# Side-chain edits in a nanobody against actin-related protein 2/3 complex subunit 5

Target, actin-related protein 2/3 complex subunit 5: MLRAFHAALRNSPVNTKNQAVKERAQGVVLKVLTNFKSSEIEQAVQSLDRNGIDLLMKYIYKGFEKPTENSSAVLLQWHEKALAVGGLGSIIRVLTARKTV

Starting nanobody binder, numbered sequentially along the chain: QVQLVESGGGSVQAGGSLRLSCAASGRISSFNIVAWFRQAPGKERENVAVILIGIGRPYYAESVKGRFTISRDNAKNTVYLQMNSLKPEDTAVYYCAAVRFDFDDDDYDGDKFYWGQGTQVTVSS

Predicted complex (target, then binder):
């Protein structure tokens, strides 16, 4: 589970404008996030460095923008744990970043 | 093109309350986030509260948790900041900001933030 999580984030296509590639990556990340039990989320978030937290937050916000059935509840749990580590500034930093997912 | 207008600032004694309003000229639902910032004299602007417009979820700086409440009224295109139990250290110019991001446009970063003109809040001892 943690290996798939880190791999999905590590391979994020932030340097391309190919939207089909970005949407597939979003789908992979979302699938991985939904496979975690709620009790496992804090440990997974704590395993990330700052760049990983920022990247996770980018995927969370993209998922909030285009929700699927039940994805918002999962993303809210991840967001709360990620915010506890990254602070309120991580919200603004992520949303104003030049590179997107 | 989007205009944000803050109102509701003023002077109040410590322990008092104020409600700030941020009215948008366009649909507030077109933004991903609306936030309140404040800037005290000689200090950098800091984020005090954020609301995720799509789901209505608020977040707060630690210094204001339990005292401030951010909320939205989509019908009035307005976001509010209810400020209770005010302290002298809350004295600042308060700015409303709105963020619209486009995950499909890496080169469009100049208009992601839309700022209001600010409203002064003064809290006296």
């Amino acid at each position: 589970m943690l290996r798939a999580f880190h791999a999905a984030l590590r391979n994020s296509p932030v340097n391309t404008k190919n939207q089909a590639v970005k949407e597939r990556a979003q789908g992979v990340v979302l699938k991985v996030l939904t496979n975690f039990k709620s009790s496992e989320i804090e440990q997974a978030v704590q395993s990330l460095d700052r760049n990983g937290i920022d990247l996770l937050m980018k995927y969370i916000y993209k998922g909030f923008e285009k929700p699927t059935e039940n994805s918002s509840a999962v993303l809210l749990q991840w967001h709360e744990k990620a915010l506890a580590v990254g602070g309120l500034g991580s919200i603004i930093r992520v949303l104003t970043a030049r590179k997107t997912v | 093109q989007v205009q944000l207008v803050e109102s509701g600032g003023g002077s109040v004694q410590a322990g008092g309350s104020l409600r700030l309003s941020c009215a948008a000229s366009g649909r507030i639902s077109s933004f991903n986030i609306v936030a309140w910032f404040r800037q005290a004299p000689g200090k950098e602007r800091e984020n005090v509260a954020v609301i995720l417009i799509g789901i209505g979820r608020p977040y707060y700086a630690e210094s204001v948790k339990g005292r401030f409440t951010i909320s939205r009224d989509n019908a009035k295109n307005t976001v509010y900041l209810q400020m209770n139990s005010l302290k002298p250290e809350d004295t600042a110019v308060y700015y409303c900001a709105a963020v619209r991001f486009d995950f499909d446009d890496d080169d469009y970063d100049g208009d992601k933030f839309y700022w209001g003109q600010g409203t002064q809040v003064t809290v006296s001892s």

All structures and binding outcomes below were predicted by computation, and none was measured.

## 1. Ile55→Phe

The first mutant carried Ile55→Phe in the binder's CDR2. The starting design had no reliable pose, so Ile55 had no assignable contacts. In terms of predicted binding, the edit was an improvement, and this mutant became the current lead. Phe55 rested against Phe64, Ser72 and Leu76 of the target. A broad aromatic ring probably covered this largely nonpolar helical patch better than a branched aliphatic chain could.

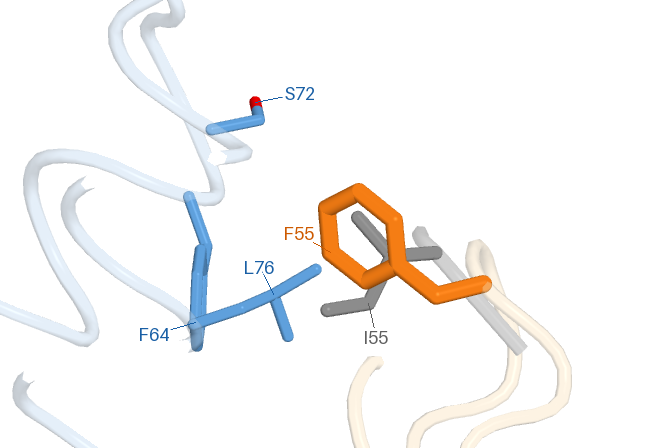
Ile55→Phe beside target Phe64, Ser72 and Leu76, with the old side chain gray, the new one orange and target residues blue. Dashes in these pictures mark polar contacts in a single prediction; only those that persist from model to model count as bonds in the text.

## 2. Asp104→Tyr

Asp104→Tyr replaced a CDR3 residue that formed a salt bridge with target Lys66 but lay near the like-charged Glu23. The edit was predicted to do essentially nothing to binding and was not kept. Tyr104 hydrogen-bonded to Glu23 and lay against Lys62 and Lys66. Relief of the repulsion, together with these contacts, may have just repaid the lost salt bridge.

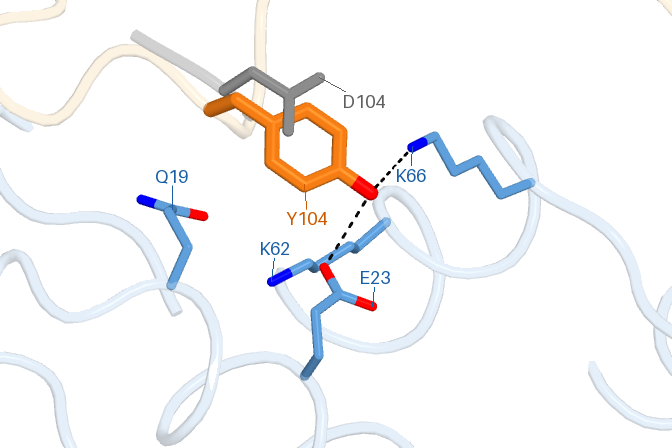
Asp104→Tyr with target Gln19, Glu23, Lys62 and Lys66.

## 3. Gly54→Lys

Gly54→Lys added a side chain at a CDR2 position with no persistent target contact. The mutant was expected to grip the target more tightly than the current lead, and replaced it. Lys54 donated a hydrogen bond to the backbone of target Phe64, plausibly securing the loop beside Phe55. Neighboring contacts also shifted, with binder Leu52 taking over from Ile33 and Phe101 against target Tyr61.

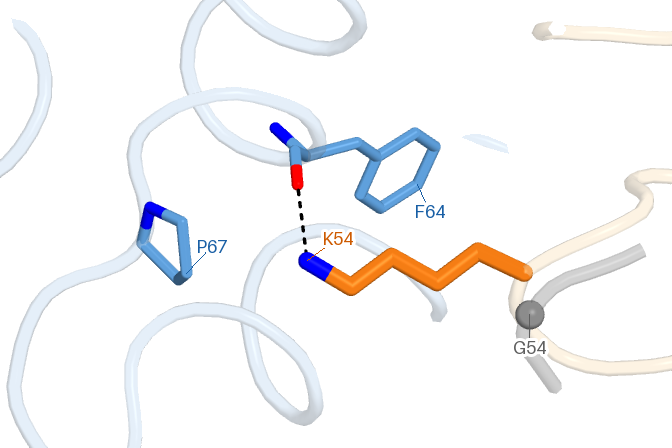
Gly54→Lys with target Phe64 and Pro67.

## 4. Leu52→His, Tyr59→Met and Lys112→Asn

This mutant combined Leu52→His and Tyr59→Met in CDR2 with Lys112→Asn in CDR3. Leu52 had touched target Tyr61, Phe64 and His79, while Tyr59 had hydrogen-bonded to His79 and leaned on it and Leu83. Lys112 had contacted target Thr96 and bonded to the Ala97 backbone.

The edits left the modelled hold far looser and were discarded. No credible pose remained. Burying a polar histidine, removing the tyrosine hydroxyl and shortening the lysine could each have contributed, but their effects could not be separated.

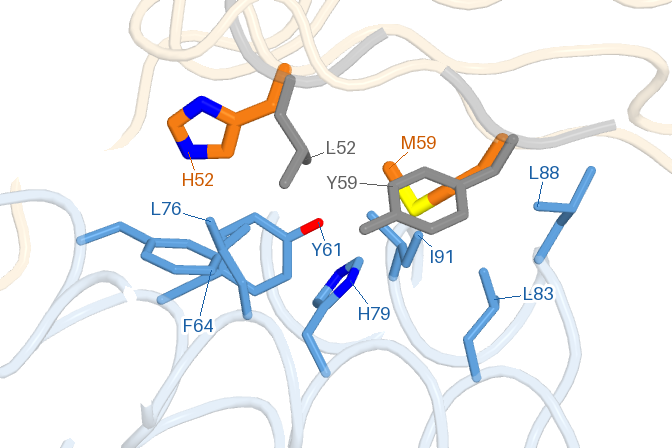
Tyr59→Met and Leu52→His with target Tyr61, Phe64, Leu76, His79, Leu83, Leu88 and Ile91.

## 5. Asp109→Tyr

Asp109→Tyr altered a CDR3 residue that only grazed target Arg98. For predicted binding it was neither a gain nor a loss, and the current lead stood. Tyr109 reached target Ala97, while the backbone of binder Phe103 lost a hydrogen bond to target Thr100. A small contact at the edge of the interface apparently offered little net benefit.

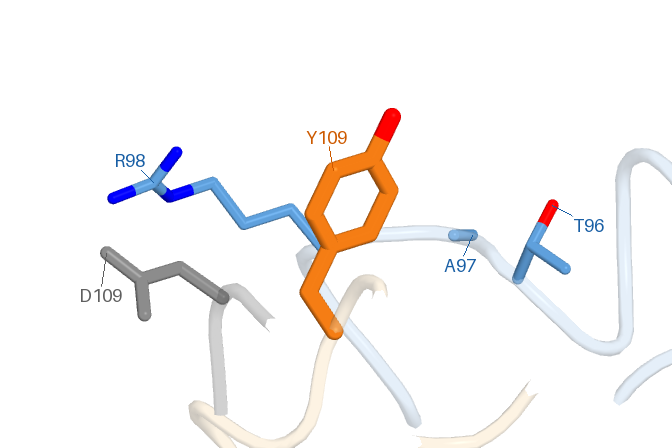
Asp109→Tyr with target Thr96, Ala97 and Arg98.

## 6. Asp106→Gly

Asp106→Gly removed a CDR3 carboxylate that paired with target Lys22. The prediction was for essentially unchanged binding, so Asp106 stayed. Gly106 made no lasting contact with the target. The salt bridge thus seemed dispensable, as ion pairs often are when water competes for both partners.

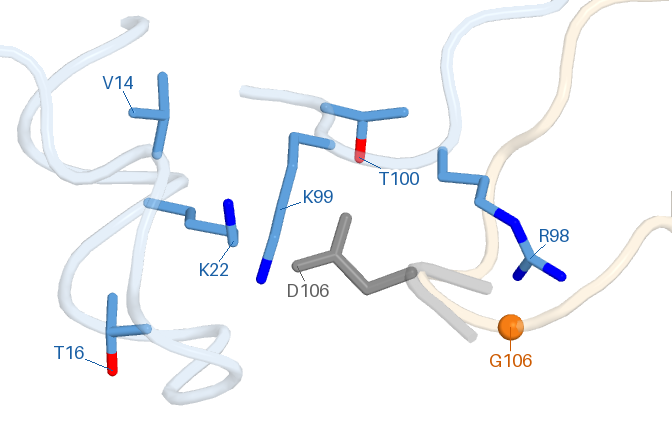
Asp106→Gly with target Val14, Thr16, Lys22, Arg98, Lys99 and Thr100.

## 7. Lys54→Ile

Lys54→Ile exchanged the binder residue that hydrogen-bonded to the target's Phe64 backbone. The resulting nanobody was predicted to grip more loosely than the current lead and was dropped. Ile54 merely brushed Phe64, and a new hydrogen bond from binder Tyr59 to target Glu80 did not compensate. Since neither glycine nor isoleucine matched lysine, its advantage probably lay in a long side chain with a donor at the tip.

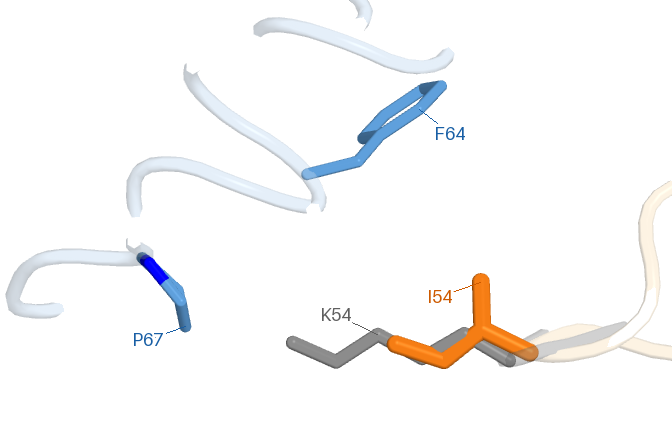
Lys54→Ile with target Phe64 and Pro67.

## 8. Val50→Leu

Val50→Leu enlarged a CDR2 residue that sat against target Ile91. The edit loosened the computed hold, and valine was retained. Leu50 touched both Ile91 and Leu88 of the target, but binder Phe103 lost its backbone bond to Thr100 and Lys112 left Thr96. Those same losses had accompanied the neutral Asp106→Gly, so they hardly explained the decline. Leucine may simply have fitted the space less well.

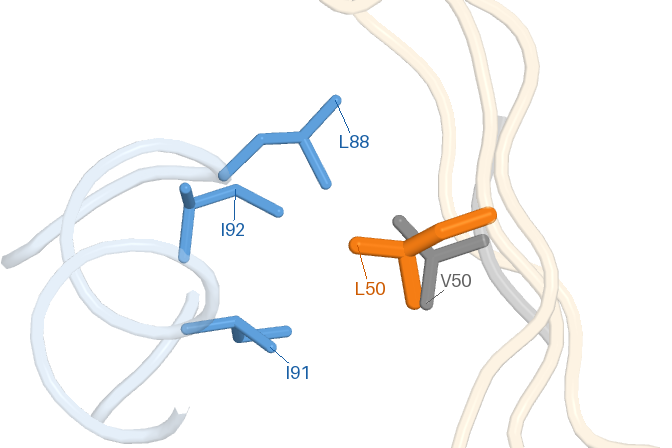
Val50→Leu with target Leu88, Ile91 and Ile92.

## 9. Asp109→Ser

Asp109→Ser put a small polar group in place of the CDR3 aspartate that skimmed target Arg98. Modelled binding neither advanced nor slipped, and the edit was not adopted. Ser109 had no stable partner on the target. With aspartate, tyrosine and serine all performing alike, this position appeared to contribute little.

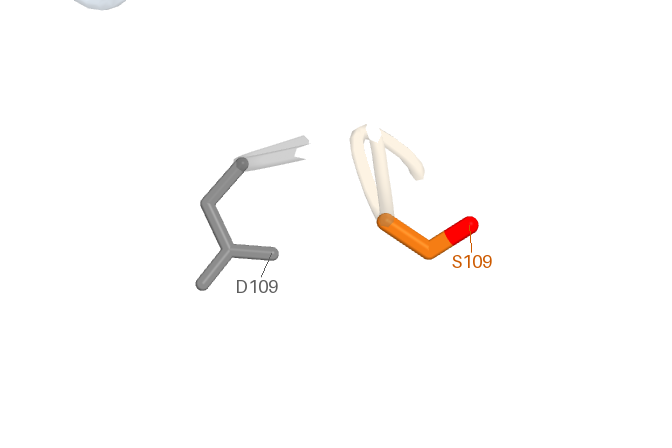
Asp109→Ser, with the old binder laid onto the new pose and no target residue near enough to draw.

## 10. Asp104→Glu

Asp104→Glu lengthened the acidic binder residue lying between target Lys66 and Glu23. No real effect on binding was predicted, and the current lead was unchanged. Glu104 kept the salt bridge to Lys66, packed along that lysine and no longer sat close to Glu23. As with tyrosine, easing the repulsion brought no benefit, which suggested that it had been mild.

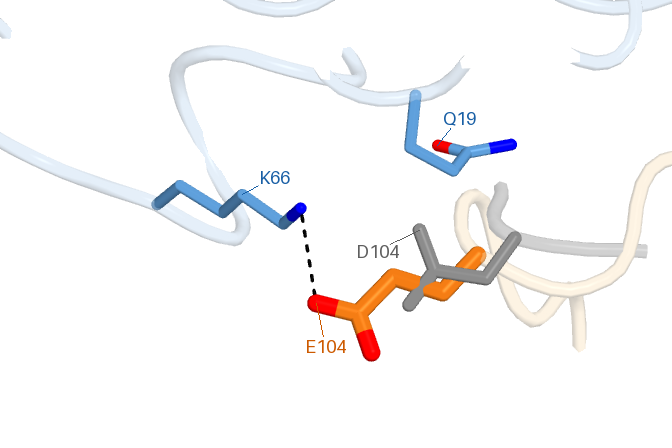
Asp104→Glu with target Gln19 and Lys66.

## 11. Val50→Trp, Val99→Ser and Asp106→Thr

Val50→Trp in CDR2 was made together with Val99→Ser and Asp106→Thr in CDR3. The original residues had contacted target Ile91, Leu95 and Lys22, respectively. The mutant was expected to grip far more loosely than the current lead and was rejected.

It could not be placed reliably on the target. Crowding by tryptophan, where even leucine had been unfavorable, and loss of nonpolar contact at position 99 were both plausible causes. Asp106 had already seemed expendable, although this mutant isolated none of the edits.

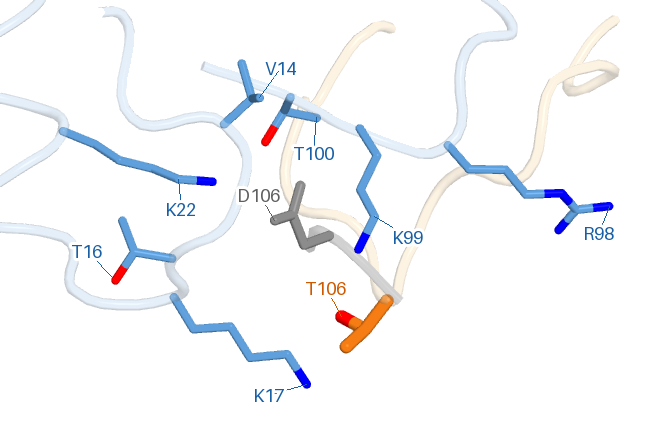
Asp106→Thr, with the mutant laid onto the earlier design's pose, beside target Val14, Thr16, Lys17, Lys22, Arg98, Lys99 and Thr100.

## 12. Phe113→Leu

Phe113→Leu reduced a CDR3 side chain that lay on target Ile92 and Thr96. The edit tightened the predicted hold, making this mutant the current lead. Leu113 kept both partners, and binder Val50 gained contact with target Leu88. The contacts alone did not account for the gain, but a smaller residue may have let the binder settle more comfortably against this helix.

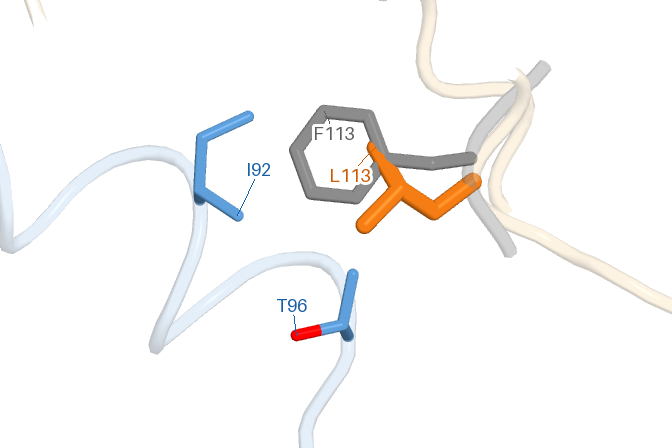
Phe113→Leu with target Ile92 and Thr96.

## 13. Phe55→Arg

Phe55→Arg introduced a charge where the CDR2 ring met target Phe64, Ser72 and Leu76. In terms of predicted binding it was a large step backward, and Phe55 was kept. The mutant had no dependable pose. Arginine was probably costly to bury on this patch, and the lack of a pose with isoleucine too suggested that the ring served as an anchor.

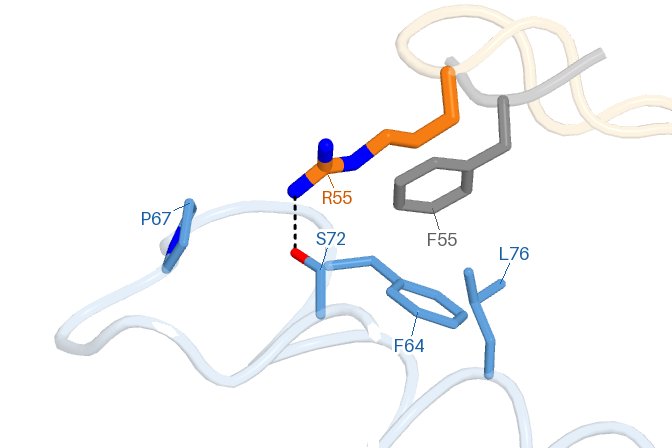
Phe55→Arg with target Phe64, Pro67, Ser72 and Leu76.

## 14. Val99→Arg

Val99→Arg replaced a compact CDR3 residue in contact with target Leu95. The edit was predicted to reduce binding and was not carried forward. Arg99 still touched Leu95 and added hydrogen bonds to the target backbone at Leu95 and Ala97. However, binder Lys112 lost its own bond to Ala97, Leu52 left target Phe64 and Phe101 left Thr100. Accommodating the long, charged chain seemingly cost more than its bonds returned.

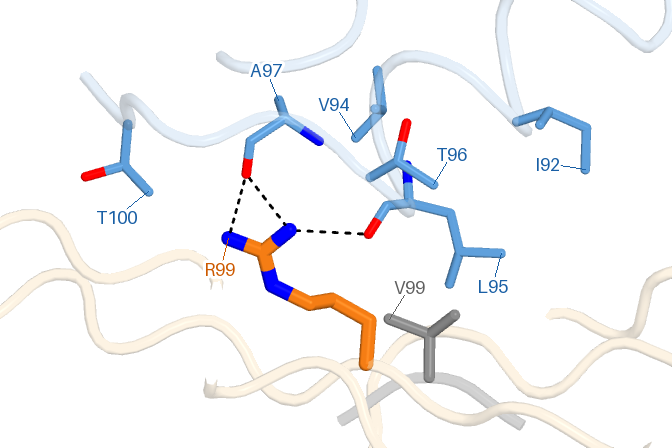
Val99→Arg with target Ile92, Val94, Leu95, Thr96, Ala97 and Thr100.

## 15. Asp104→Tyr, Asp106→His and Tyr108→Lys

This mutant joined Asp104→Tyr, Asp106→His and Tyr108→Lys in CDR3. In the current lead, Asp104 paired with target Lys66 near Glu23, while Asp106 paired with Lys22 and hydrogen-bonded to Gln19 and Thr100. Tyr108 had no regular target contact. The mutant was computed to grip more tightly and became the current lead with all three edits.

Tyr104 hydrogen-bonded to target Glu23 and packed among Glu23, Lys62, Glu65 and Lys66. His106 only skirted Gln19, and Lys108 stayed clear of the target. The binder's Phe103 backbone gained a bond to target Glu65. A less acidic loop may have seated better beside the glutamates, but no single edit could be credited, and Tyr104 alone had been neutral in an earlier background.

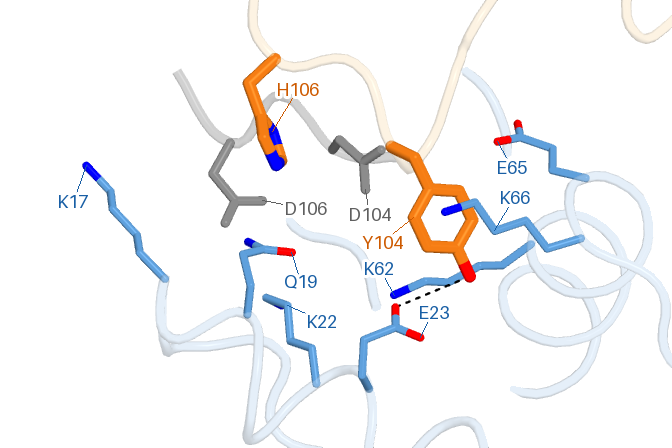
Asp104→Tyr and Asp106→His with target Lys17, Gln19, Lys22, Glu23, Lys62, Glu65 and Lys66.

## 16. Phe103→Ile

Phe103→Ile changed a CDR3 residue surrounded by target Tyr61, Lys62, Glu65, Leu95, Thr100 and Val101, with its backbone bonded to Glu65. The modelled hold became looser, and the edit was set aside. Ile103 retained only the contact with Lys62. The shorter, branched side chain probably could not span the site that the ring had filled.

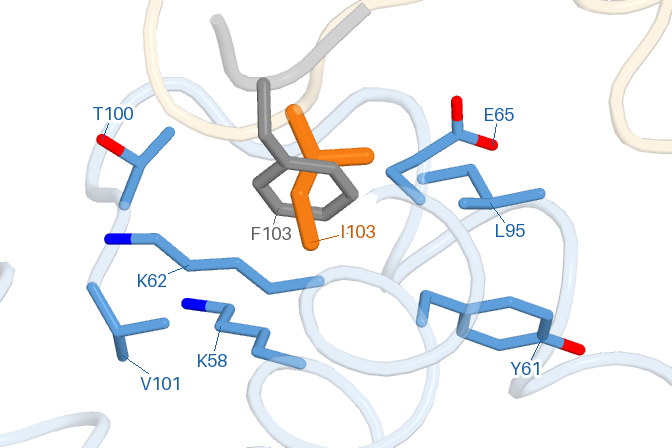
Phe103→Ile with target Lys58, Tyr61, Lys62, Glu65, Leu95, Thr100 and Val101.

## 17. Phe103→Trp

Phe103→Trp placed a larger ring in the same site, between target Tyr61 and Leu95. Predicted binding fell back relative to the current lead, so Phe103 remained. Trp103 kept Tyr61, Lys62, Glu65 and Thr100 and reached Lys58, but lost Leu95, Val101 and the backbone bond to Glu65. With both a smaller and a larger residue disfavored, the site appeared to select for the size and shape of phenylalanine.

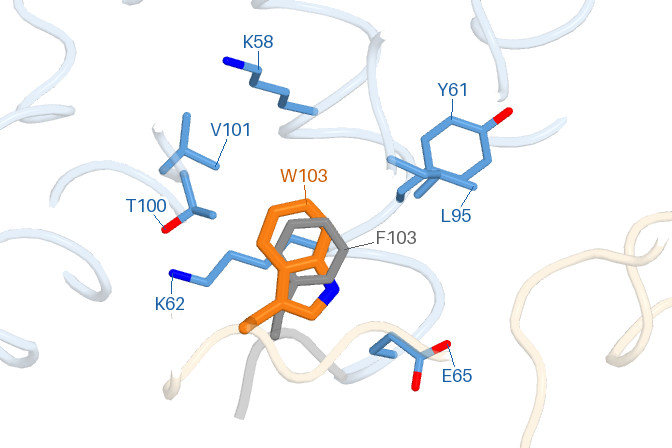
Phe103→Trp with target Lys58, Tyr61, Lys62, Glu65, Leu95, Thr100 and Val101.

## The best design and what the target favored

Mutant 15 was the best design, carrying Gly54→Lys, Ile55→Phe, Asp104→Tyr, Asp106→His, Tyr108→Lys and Phe113→Leu. Its interface was modelled with confidence, and its predicted binding far exceeded that of the starting nanobody.

Final sequence: QVQLVESGGGSVQAGGSLRLSCAASGRISSFNIVAWFRQAPGKERENVAVILIKFGRPYYAESVKGRFTISRDNAKNTVYLQMNSLKPEDTAVYYCAAVRFDFYDHDKDGDKLYWGQGTQVTVSS

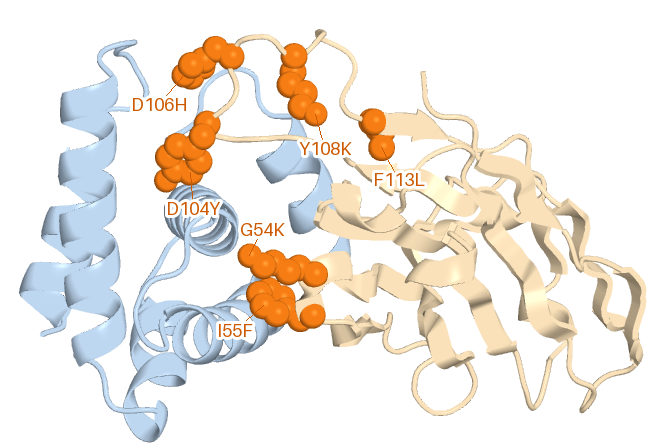
The whole final complex, with the target pale blue, the binder pale orange and side chains that differ from the start as orange spheres.

The predictions favored phenylalanine at two binder positions: 55, against target Phe64, Ser72 and Leu76, and 103, between the target's Tyr61 helix and its Leu95–Val101 segment. Position 54 did best with a long hydrogen-bond donor reaching the target's Phe64 backbone. Along the target helix from Leu88 to Thr96, modest aliphatic residues were preferred, namely Val50, Val99 and Leu113. Binder Leu52, Tyr59 and Lys112 also lay in the interface and seemed worth preserving, although they were only changed together.

The polar margin was more tolerant, since single edits at binder positions 104, 106 and 109 made little difference and a gain there came only in combination. The predictions argued against arginine at 55 or 99, isoleucine at 54, added bulk at 50 and resizing the ring at 103. Overall, they favored well-fitted nonpolar side chains, and extra contacts that came at the expense of that fit brought no advantage.